# A nanobody against a loop and helix surface of a cysteine methyltransferase

A binder at this site must pair with the exposed backbone of proline-rich loops, cover tryptophan and leucine side chains, and accommodate nearby glutamates. The target is a cysteine methyltransferase from a Candidatus Fermentithermobacillaceae bacterium, and the binder is a 116-residue nanobody. All structures and effects here come from prediction, and real binding may differ.

Target sequence: MFADIFEIVKQVPPGMVTTYGRIAQMAGYYGASRMVGRAMSEAPPGLPCHRVVNAQGRIAPCWPEQRALLEAEGVSFKANGCVDLAKHLW

Starting nanobody: QVQLQESGGGLVQAGGSLRLSCVASGRTDGLIYMVWFRQAPGKERKFVAAITGETTYYAESVKGRFTISRDNAKNTVHLQMNSLKPEDTAVYYCHSYDYRSRENYWGKGTQVTVSS

Structure prediction before any mutation:
Amino acid sequence: MFADIFEIVKQVPPGMVTTYGRIAQMAGYYGASRMVGRAMSEAPPGLPCHRVVNAQGRIAPCWPEQRALLEAEGVSFKANGCVDLAKHLW
Amino acid sequence: QVQLQESGGGLVQAGGSLRLSCVASGRTDGLIYMVWFRQAPGKERKFVAAITGETTYYAESVKGRFTISRDNAKNTVHLQMNSLKPEDTAVYYCHSYDYRSRENYWGKGTQVTVSS
């Protein structure tokens, strides 16, 4: 059951992001960032999935609105297209 | 497979209003976000608005004028467009990303034309 992962994702505030690895750590699944990625495929509507990025701040490559959603919340991006984690990492 | 079908486009004078609808059918259980994009001829598709659960998002250019809403019983998303401007002229596309399959679904689009 992935309910603890979903509860952590719910806590990410607008204007911030977190990473798959940090969610795994917070949920007690050390080294299991891929399991977090799998759990997200079962995410309910309303969960702020767009606020989850990889360790470098990279958004999902095939999700065209993810960047626009983050920008609408005040998240800034570096020139390489990754979220500026120095400012926005939760 | 998911099918998205837009309706409600048309010709309207500047300052007028239109209401777009998008009906989703098929395997809709993986569709977490419902999104409107728009595309003027020769330009890239641009984000307009999105809804997930009860949370809504808007591009800055439409904030305060457009309202996205969802009727979950009918698997339908609406875009109420008020105070329309000629710059809003575009084909409006309904879109959803299936997070499970990592697939993008697009409707065929509906033309909105705002005359000055």
């Amino acid at each position: 059951m992935f309910a603890d992962i979903f509860e952590i994702v719910k806590q990410v505030p607008p204007g911030m992001v977190t990473t798959y690895g940090r969610i795994a750590q917070m949920a007690g699944y050390y080294g299991a960032s891929r399991m977090v990625g799998r759990a997200m495929s079962e995410a309910p509507p309303g969960l702020p999935c767009h606020r989850v990025v990889n360790a470098q701040g990279r958004i999902a490559p095939c999700w065209p609105e993810q960047r626009a959603l983050l920008e609408a919340e005040g998240v800034s991006f570096k020139a390489n297209g990754c979220v500026d984690l120095a400012k926005h990492l939760w | 497979q998911v099918q998205l079908q837009e309706s409600g486009g048309g010709l309207v004078q500047a300052g007028g209003s239109l209401r777009l609808s998008c009906v989703a059918s098929g395997r809709t259980d993986g569709l977490i976000y419902m999104v409107w994009f728009r595309q003027a001829p020769g330009k890239e598709r641009k984000f307009v608005a999105a809804i997930t659960g009860e949370t809504t998002y808007y591009a800055e250019s439409v904030k305060g004028r457009f309202t996205i809403s969802r009727d979950n019983a009918k698997n339908t998303v609406h875009l109420q467009m008020n105070s329309l401007k000629p710059e809003d002229t575009a084909v409006y596309y309904c879109h959803s990303y299936d997070y499970r399959s990592r697939e993008n679904y697009w409707g065929k689009g509906t033309q909105v034309t705002v005359s000055s």

Residues are numbered sequentially along each chain, without an antibody numbering scheme. Every mutation is in the binder, and each round is built on and compared with the running best.

## CDR3 and the target's S41 to P45 stretch

Round 1 combines R100W and R102T in CDR3. R100 grazes target S41 and E42, while R102 has no steady partner. Predicted affinity decreases sharply. No reliable pose emerges, which such sparse original contacts do not explain, and the starting design stays.

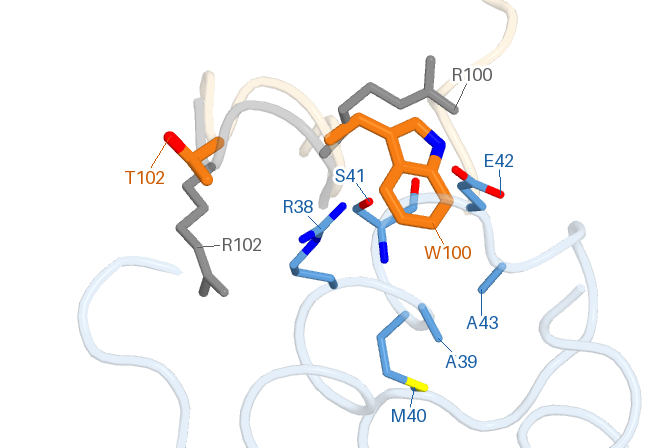
R100W and R102T laid onto the earlier pose near target S41 and E42, with old side chains gray, new ones orange and target residues blue. Each close-up shows one of several predicted models, with close polar atoms joined by dashes; some don't hold up in repeat predictions, and the text doesn't count them.

Round 2 makes I32R in CDR1, where isoleucine rests against target A43. Predicted binding is improved, and R32 is carried forward. The arginine hydrogen-bonds to the backbone of target A43 and extends the packing to P44 and P45. Its long chain and polar tip probably suit a loop offering both proline rings and backbone carbonyls.

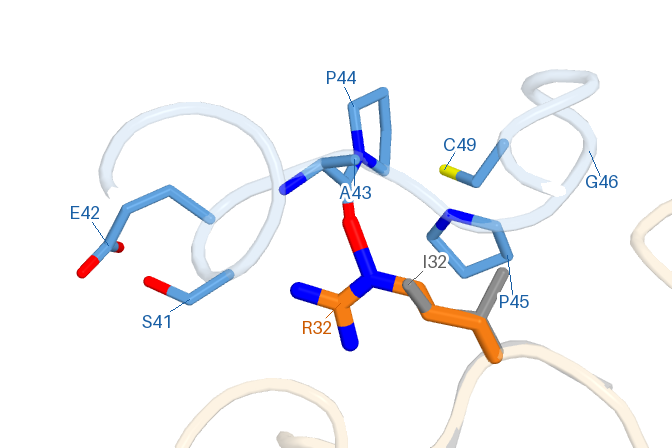
I32R beside target A43, P44 and P45.

## The loops around target H50 and W63

Round 3 pairs T52R in CDR2 with Y97R in CDR3. T52 touches target G46 and bonds to its backbone, and Y97 lies against target W63. The variant ranks higher and becomes the running best. R52 keeps the backbone bond and reaches target P48, although it sits near the like charge of target R51. R97 stays on W63 and adds a bond to the target's C62 backbone. Longer reach may help at either position.

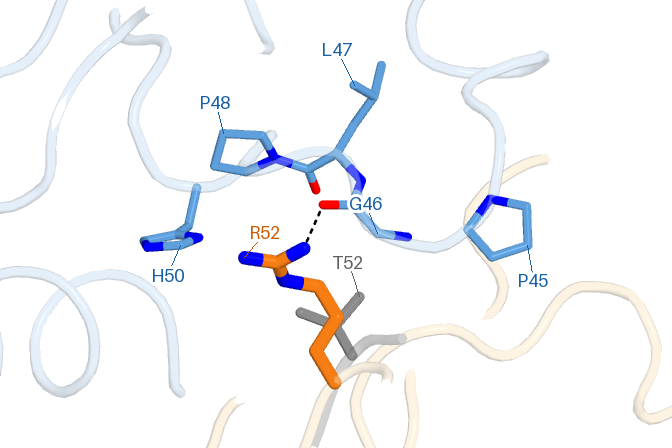
T52R beside target G46, L47 and P48.

Round 4 tests Y33F in CDR1 and N104D in CDR3. Y33 hydrogen-bonds to target H50 and packs against H50, W63 and L69, while N104 bonds to the target's C62 backbone and contacts P64. Computed binding goes down steeply, and both mutations are dropped. The complex cannot be placed with confidence. Each change removes a side-chain hydrogen-bond donor, so either could be responsible.

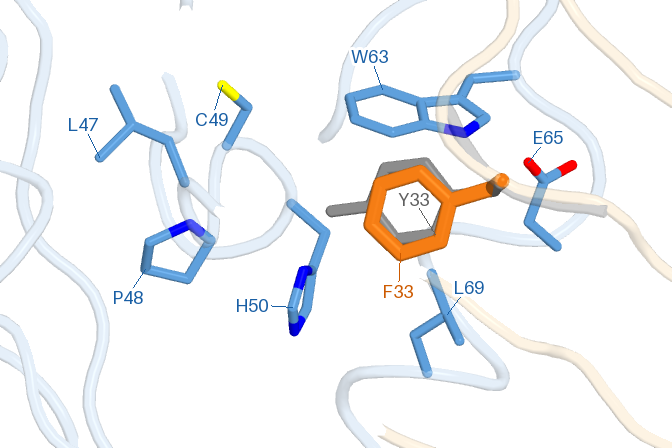
Y33F laid onto the earlier pose among target H50, W63 and L69.

Round 5 introduces R52Y and Y99F. R52 contacts target G46 and P48 close to R51, and Y99 in CDR3 lies on target S41 and E42. Predicted affinity increases, so both are kept. Y52 packs on target G46 and L47 and bonds to the backbone of each, while F99 shifts to target C49 and W63. Relief of charge repulsion and a more hydrophobic setting for the phenyl ring are both plausible contributions.

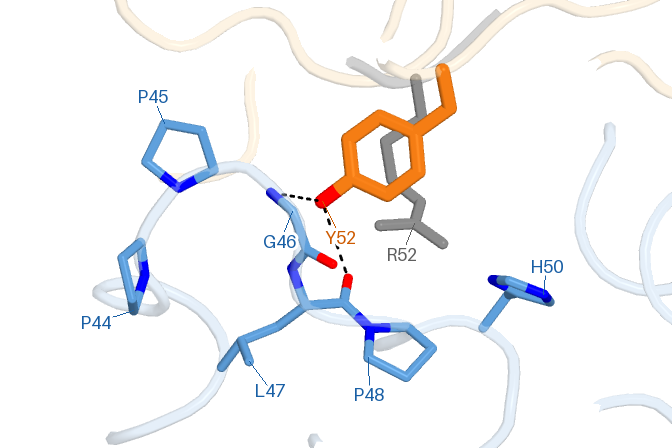
R52Y beside target G46, L47 and P48.

## CDR3 along target G37 to S41 and C62 to E65

Round 6 makes R97N and R100H. R97 engages target W63 and the C62 backbone, and R100 brushes target S41. The variant is expected to be a weaker binder and is set aside. The new residues make the same contacts, leaving the decline unexplained, though the loss of positive charge near target glutamates may matter.

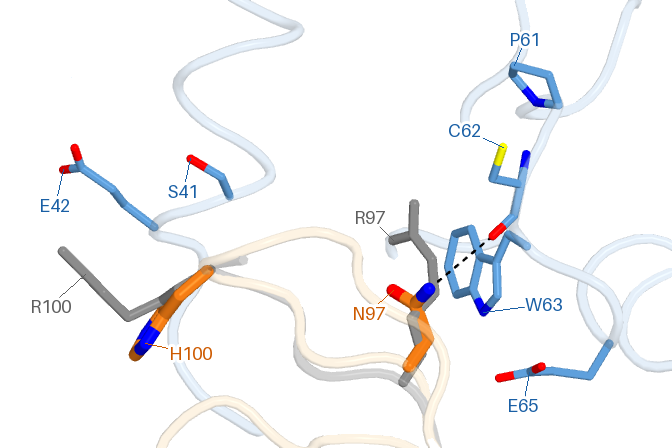
R97N and R100H near target S41, C62 and W63.

Round 7 brings R97D and N104Q to the two residues that bond to the target's C62 backbone. Predicted binding is greatly reduced, and neither is retained. The nanobody adopts a different pose in which neither new residue has a steady contact. Aspartate cannot donate a side-chain hydrogen bond and glutamine moves the amide outward, so either may undo the grip on this loop.

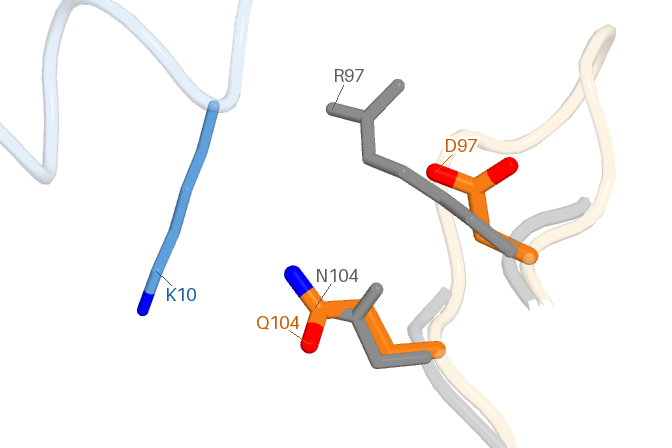
R97D and N104Q, with the old binder laid onto the new pose and target K10 drawn.

Round 8 combines Y58F in CDR2 with R102Y. Y58 only skims target A72, whereas R102 now bonds to the backbone of target G37. This pair ranks far lower and is discarded. No dependable pose is found, perhaps because the arginine's backbone bond is lost.

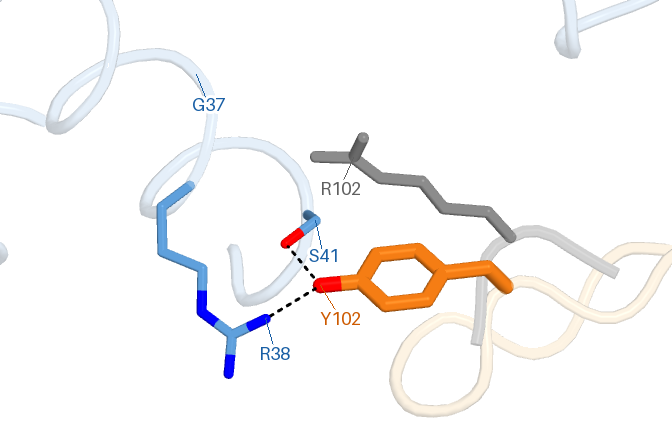
R102Y beside target G37, R38 and S41.

Round 9 tries H95Y and N104V in CDR3. Both original residues contact target P64, with H95 also bonding to target E65 and N104 to the C62 backbone. Computed binding goes down markedly, leaving the running best in place. The pose is uncertain. Tyrosine may be too large for the histidine's space, and valine has no polar side-chain group.

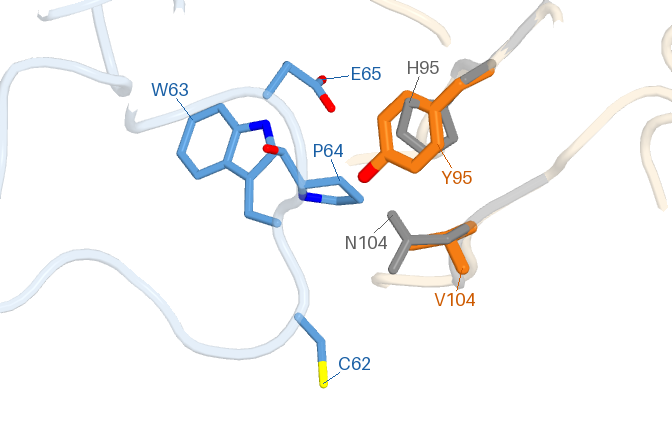
H95Y and N104V laid onto the earlier pose along target C62 to E65.

## CDR2 and CDR3 across the target's loops

Round 10 applies Y52F and Y58L. Y52 packs and hydrogen-bonds at target G46 and L47, and Y58 lightly touches target A72. A much weaker binder is expected, and the pair is not kept. F52 covers target G46 to P48 without the hydrogen bonds, and L58 has no steady contact. Binder N104 leaves target P64, while binder Y57 gains a bond to target E73. These shifts do not clearly account for so large a fall.

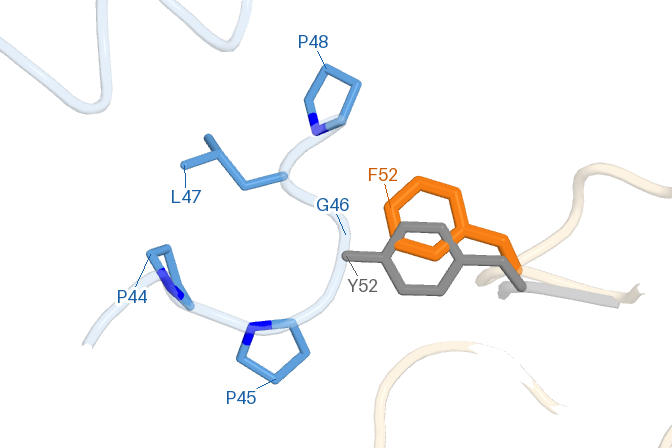
Y52F beside target G46, L47 and P48.

Round 11 pairs R97K with N104D, replacing residues that bond to the target's C62 backbone and cover W63 and P64, respectively. Predicted affinity decreases greatly, and both are dropped. There is no credible pose. Lysine preserves the charge but lacks arginine's flat tip, and N104D recurs from round 4, making the aspartate a suspect without isolating it.

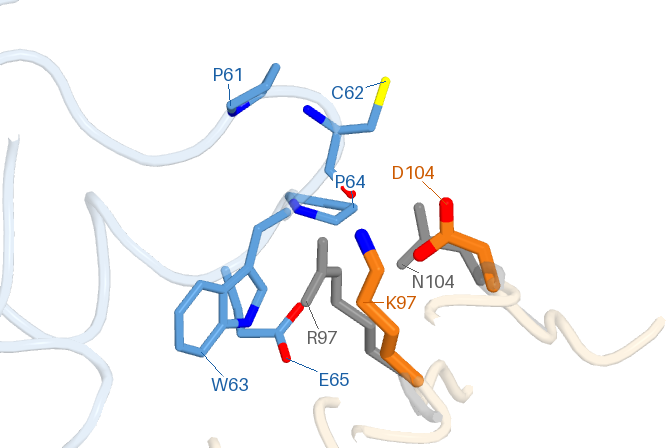
R97K and N104D laid onto the earlier pose along target P61 to E65.

Round 12 makes H95Y and R100L. H95 holds target P64 and E65, while R100 just reaches target S41. The design ranks far lower, so the running best stands. Again the pose is unresolved. The shared H95Y of rounds 9 and 12 suggests crowding, although its partner mutations could also be at fault.

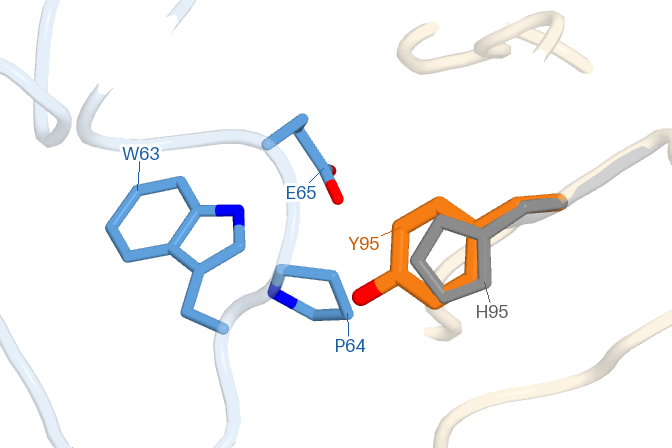
H95Y laid onto the earlier pose beside target W63, P64 and E65.

## CDR2 at the helix bearing target L69

Round 13 combines Y57I and Y58F. Y57 lies across target L69, A72 and E73, and Y58 grazes A72. Computed binding goes up, and both mutations join the running best. I57 packs on L69 and E73, while F58 remains peripheral. Binder Y33 gains bonds to the target's L47 and C49 backbone and binder R32 contacts target P44, though Y52 loses its backbone bonds. A smaller residue at 57 may let CDR1 settle closer. Tolerance of F58 here also points toward R102Y as the problem in round 8.

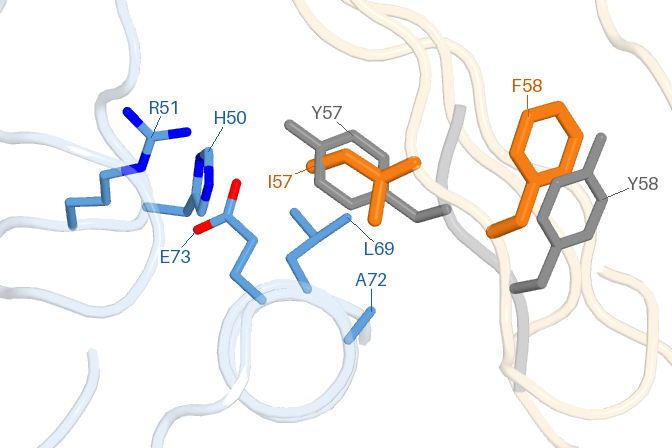
Y57I and Y58F beside target L69, A72 and E73.

Round 14 tests the reversion I57Y alone, where isoleucine contacts target L69 and E73. Predicted binding is reduced, so I57 stays. Tyrosine regains target A72 and Y52 recovers its backbone bonds, but the new Y33 and R32 contacts disappear. This isolates a benefit of isoleucine, possibly through the seating of CDR1.

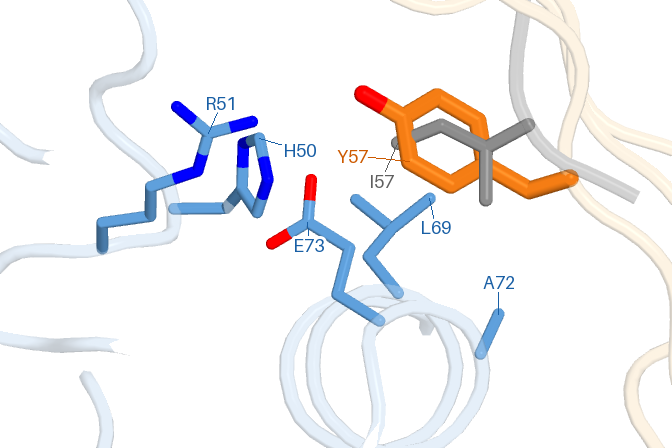
I57Y beside target L69, A72 and E73.

Round 15 introduces I57L and R100Y. I57 sits on target L69 and E73, and R100 skirts target S41 and E42. Predicted affinity decreases steeply, and neither is adopted. No trustworthy pose results. Leucine's different branching could matter, but so could another loss of R100.

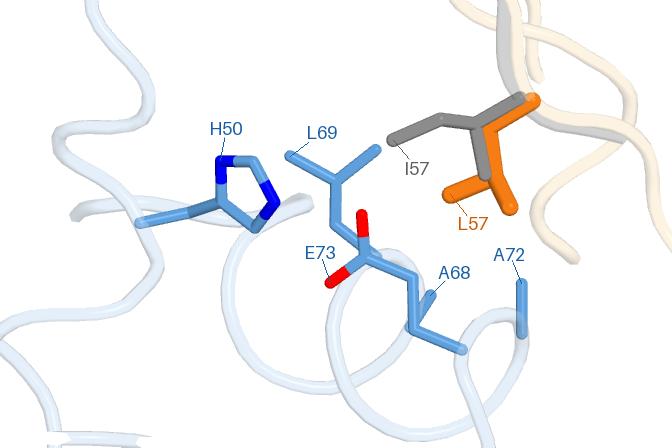
I57L laid onto the earlier pose near target L69 and E73.

## Target W63, E65 and the H50 loop

Round 16 makes R97Q and R100D. R97 rests on target W63, with R100 at the fringe of target S41 and E42. The variant is expected to be a far weaker binder and is discarded. Its placement is uncertain. Trading two positive charges for a neutral and a negative one may be unfavorable near target E42 and E65.

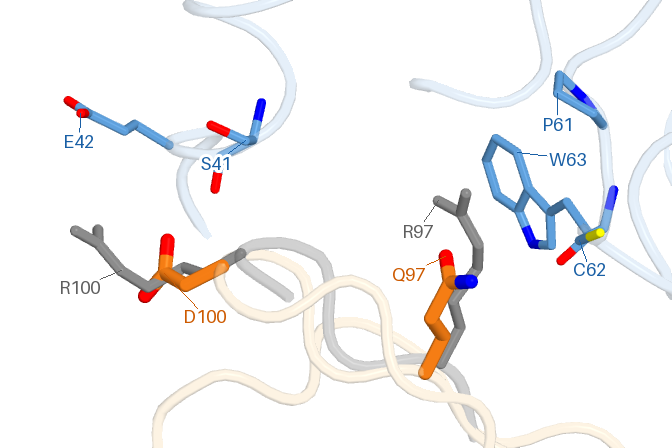
R97Q and R100D laid onto the earlier pose near target S41, E42 and W63.

Round 17 pairs V35S in CDR1 with R97S, changing residues that pack on target E65 and W63, respectively. Computed binding goes down sharply, and the running best is retained. Both serines make only glancing contact, framework F37 and W106 lose target P64, and R32 loses target P44. The small side chains probably leave the interface underfilled.

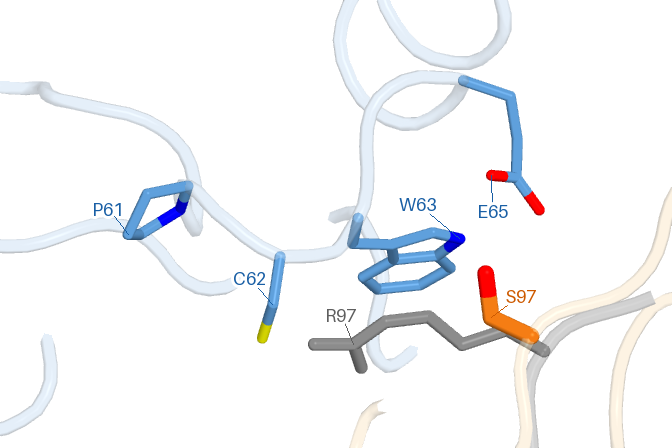
R97S beside target C62, W63 and E65.

Round 18 combines Y52L and I57Y. In the running best, Y52 covers target G46 to P48 and H50 and bonds to target R51, while I57 contacts target L69 and E73. Predicted binding is essentially unchanged, and the pair is not carried forward. L52 touches only G46, whereas Y57 spreads over H50, L69, A72 and E73. Since I57Y alone ranks lower, leucine appears to compensate, perhaps by making room for the tyrosine.

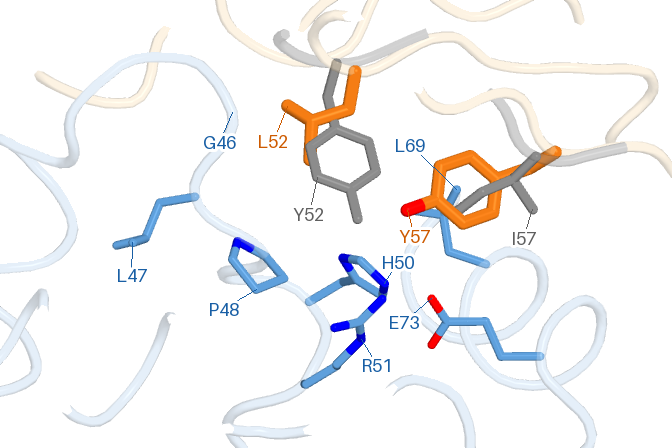
Y52L and I57Y near target G46, H50, L69 and E73.

## What the target asks of a binder

The best design is that of round 13, carrying I32R, T52Y, Y57I, Y58F, Y97R and Y99F. It ranks far higher than the start and has a confidently predicted interface.

Final nanobody: QVQLQESGGGLVQAGGSLRLSCVASGRTDGLRYMVWFRQAPGKERKFVAAIYGETTIFAESVKGRFTISRDNAKNTVHLQMNSLKPEDTAVYYCHSRDFRSRENYWGKGTQVTVSS

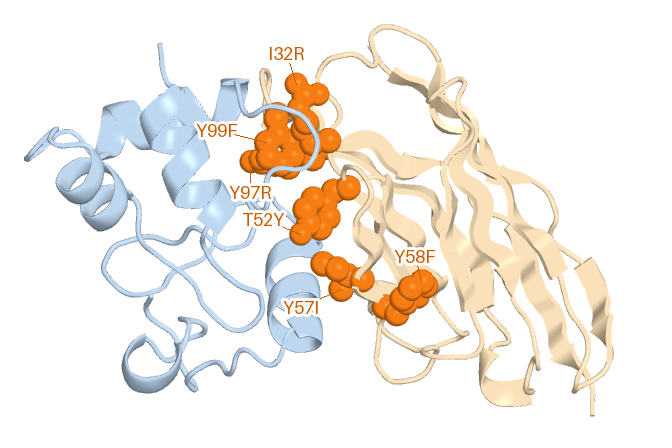
The final complex, with the target pale blue, the binder pale orange and side chains that differ from the start as orange spheres.

The predictions favor hydrogen-bonding side chains facing the target's loop backbone: binder R32 at A43, Y33 along L47 to H50, and N104 at C62. They favor covering target W63 with binder Y33, R97 and F99, and enclosing target P64 and E65 with binder V35, F37, H95 and W106. Toward target L69, binder F47 and a compact I57 supply hydrophobic packing, with isoleucine preferred when tyrosine occupies binder position 52.

Changes to treat cautiously include shrinking binder residues 35 and 97, enlarging H95, replacing N104, and introducing aspartate into CDR3. The predictions also favor keeping R100 and R102 despite their sparse contacts. These cautions all rest on paired mutations, so the cost of each single change remains uncertain.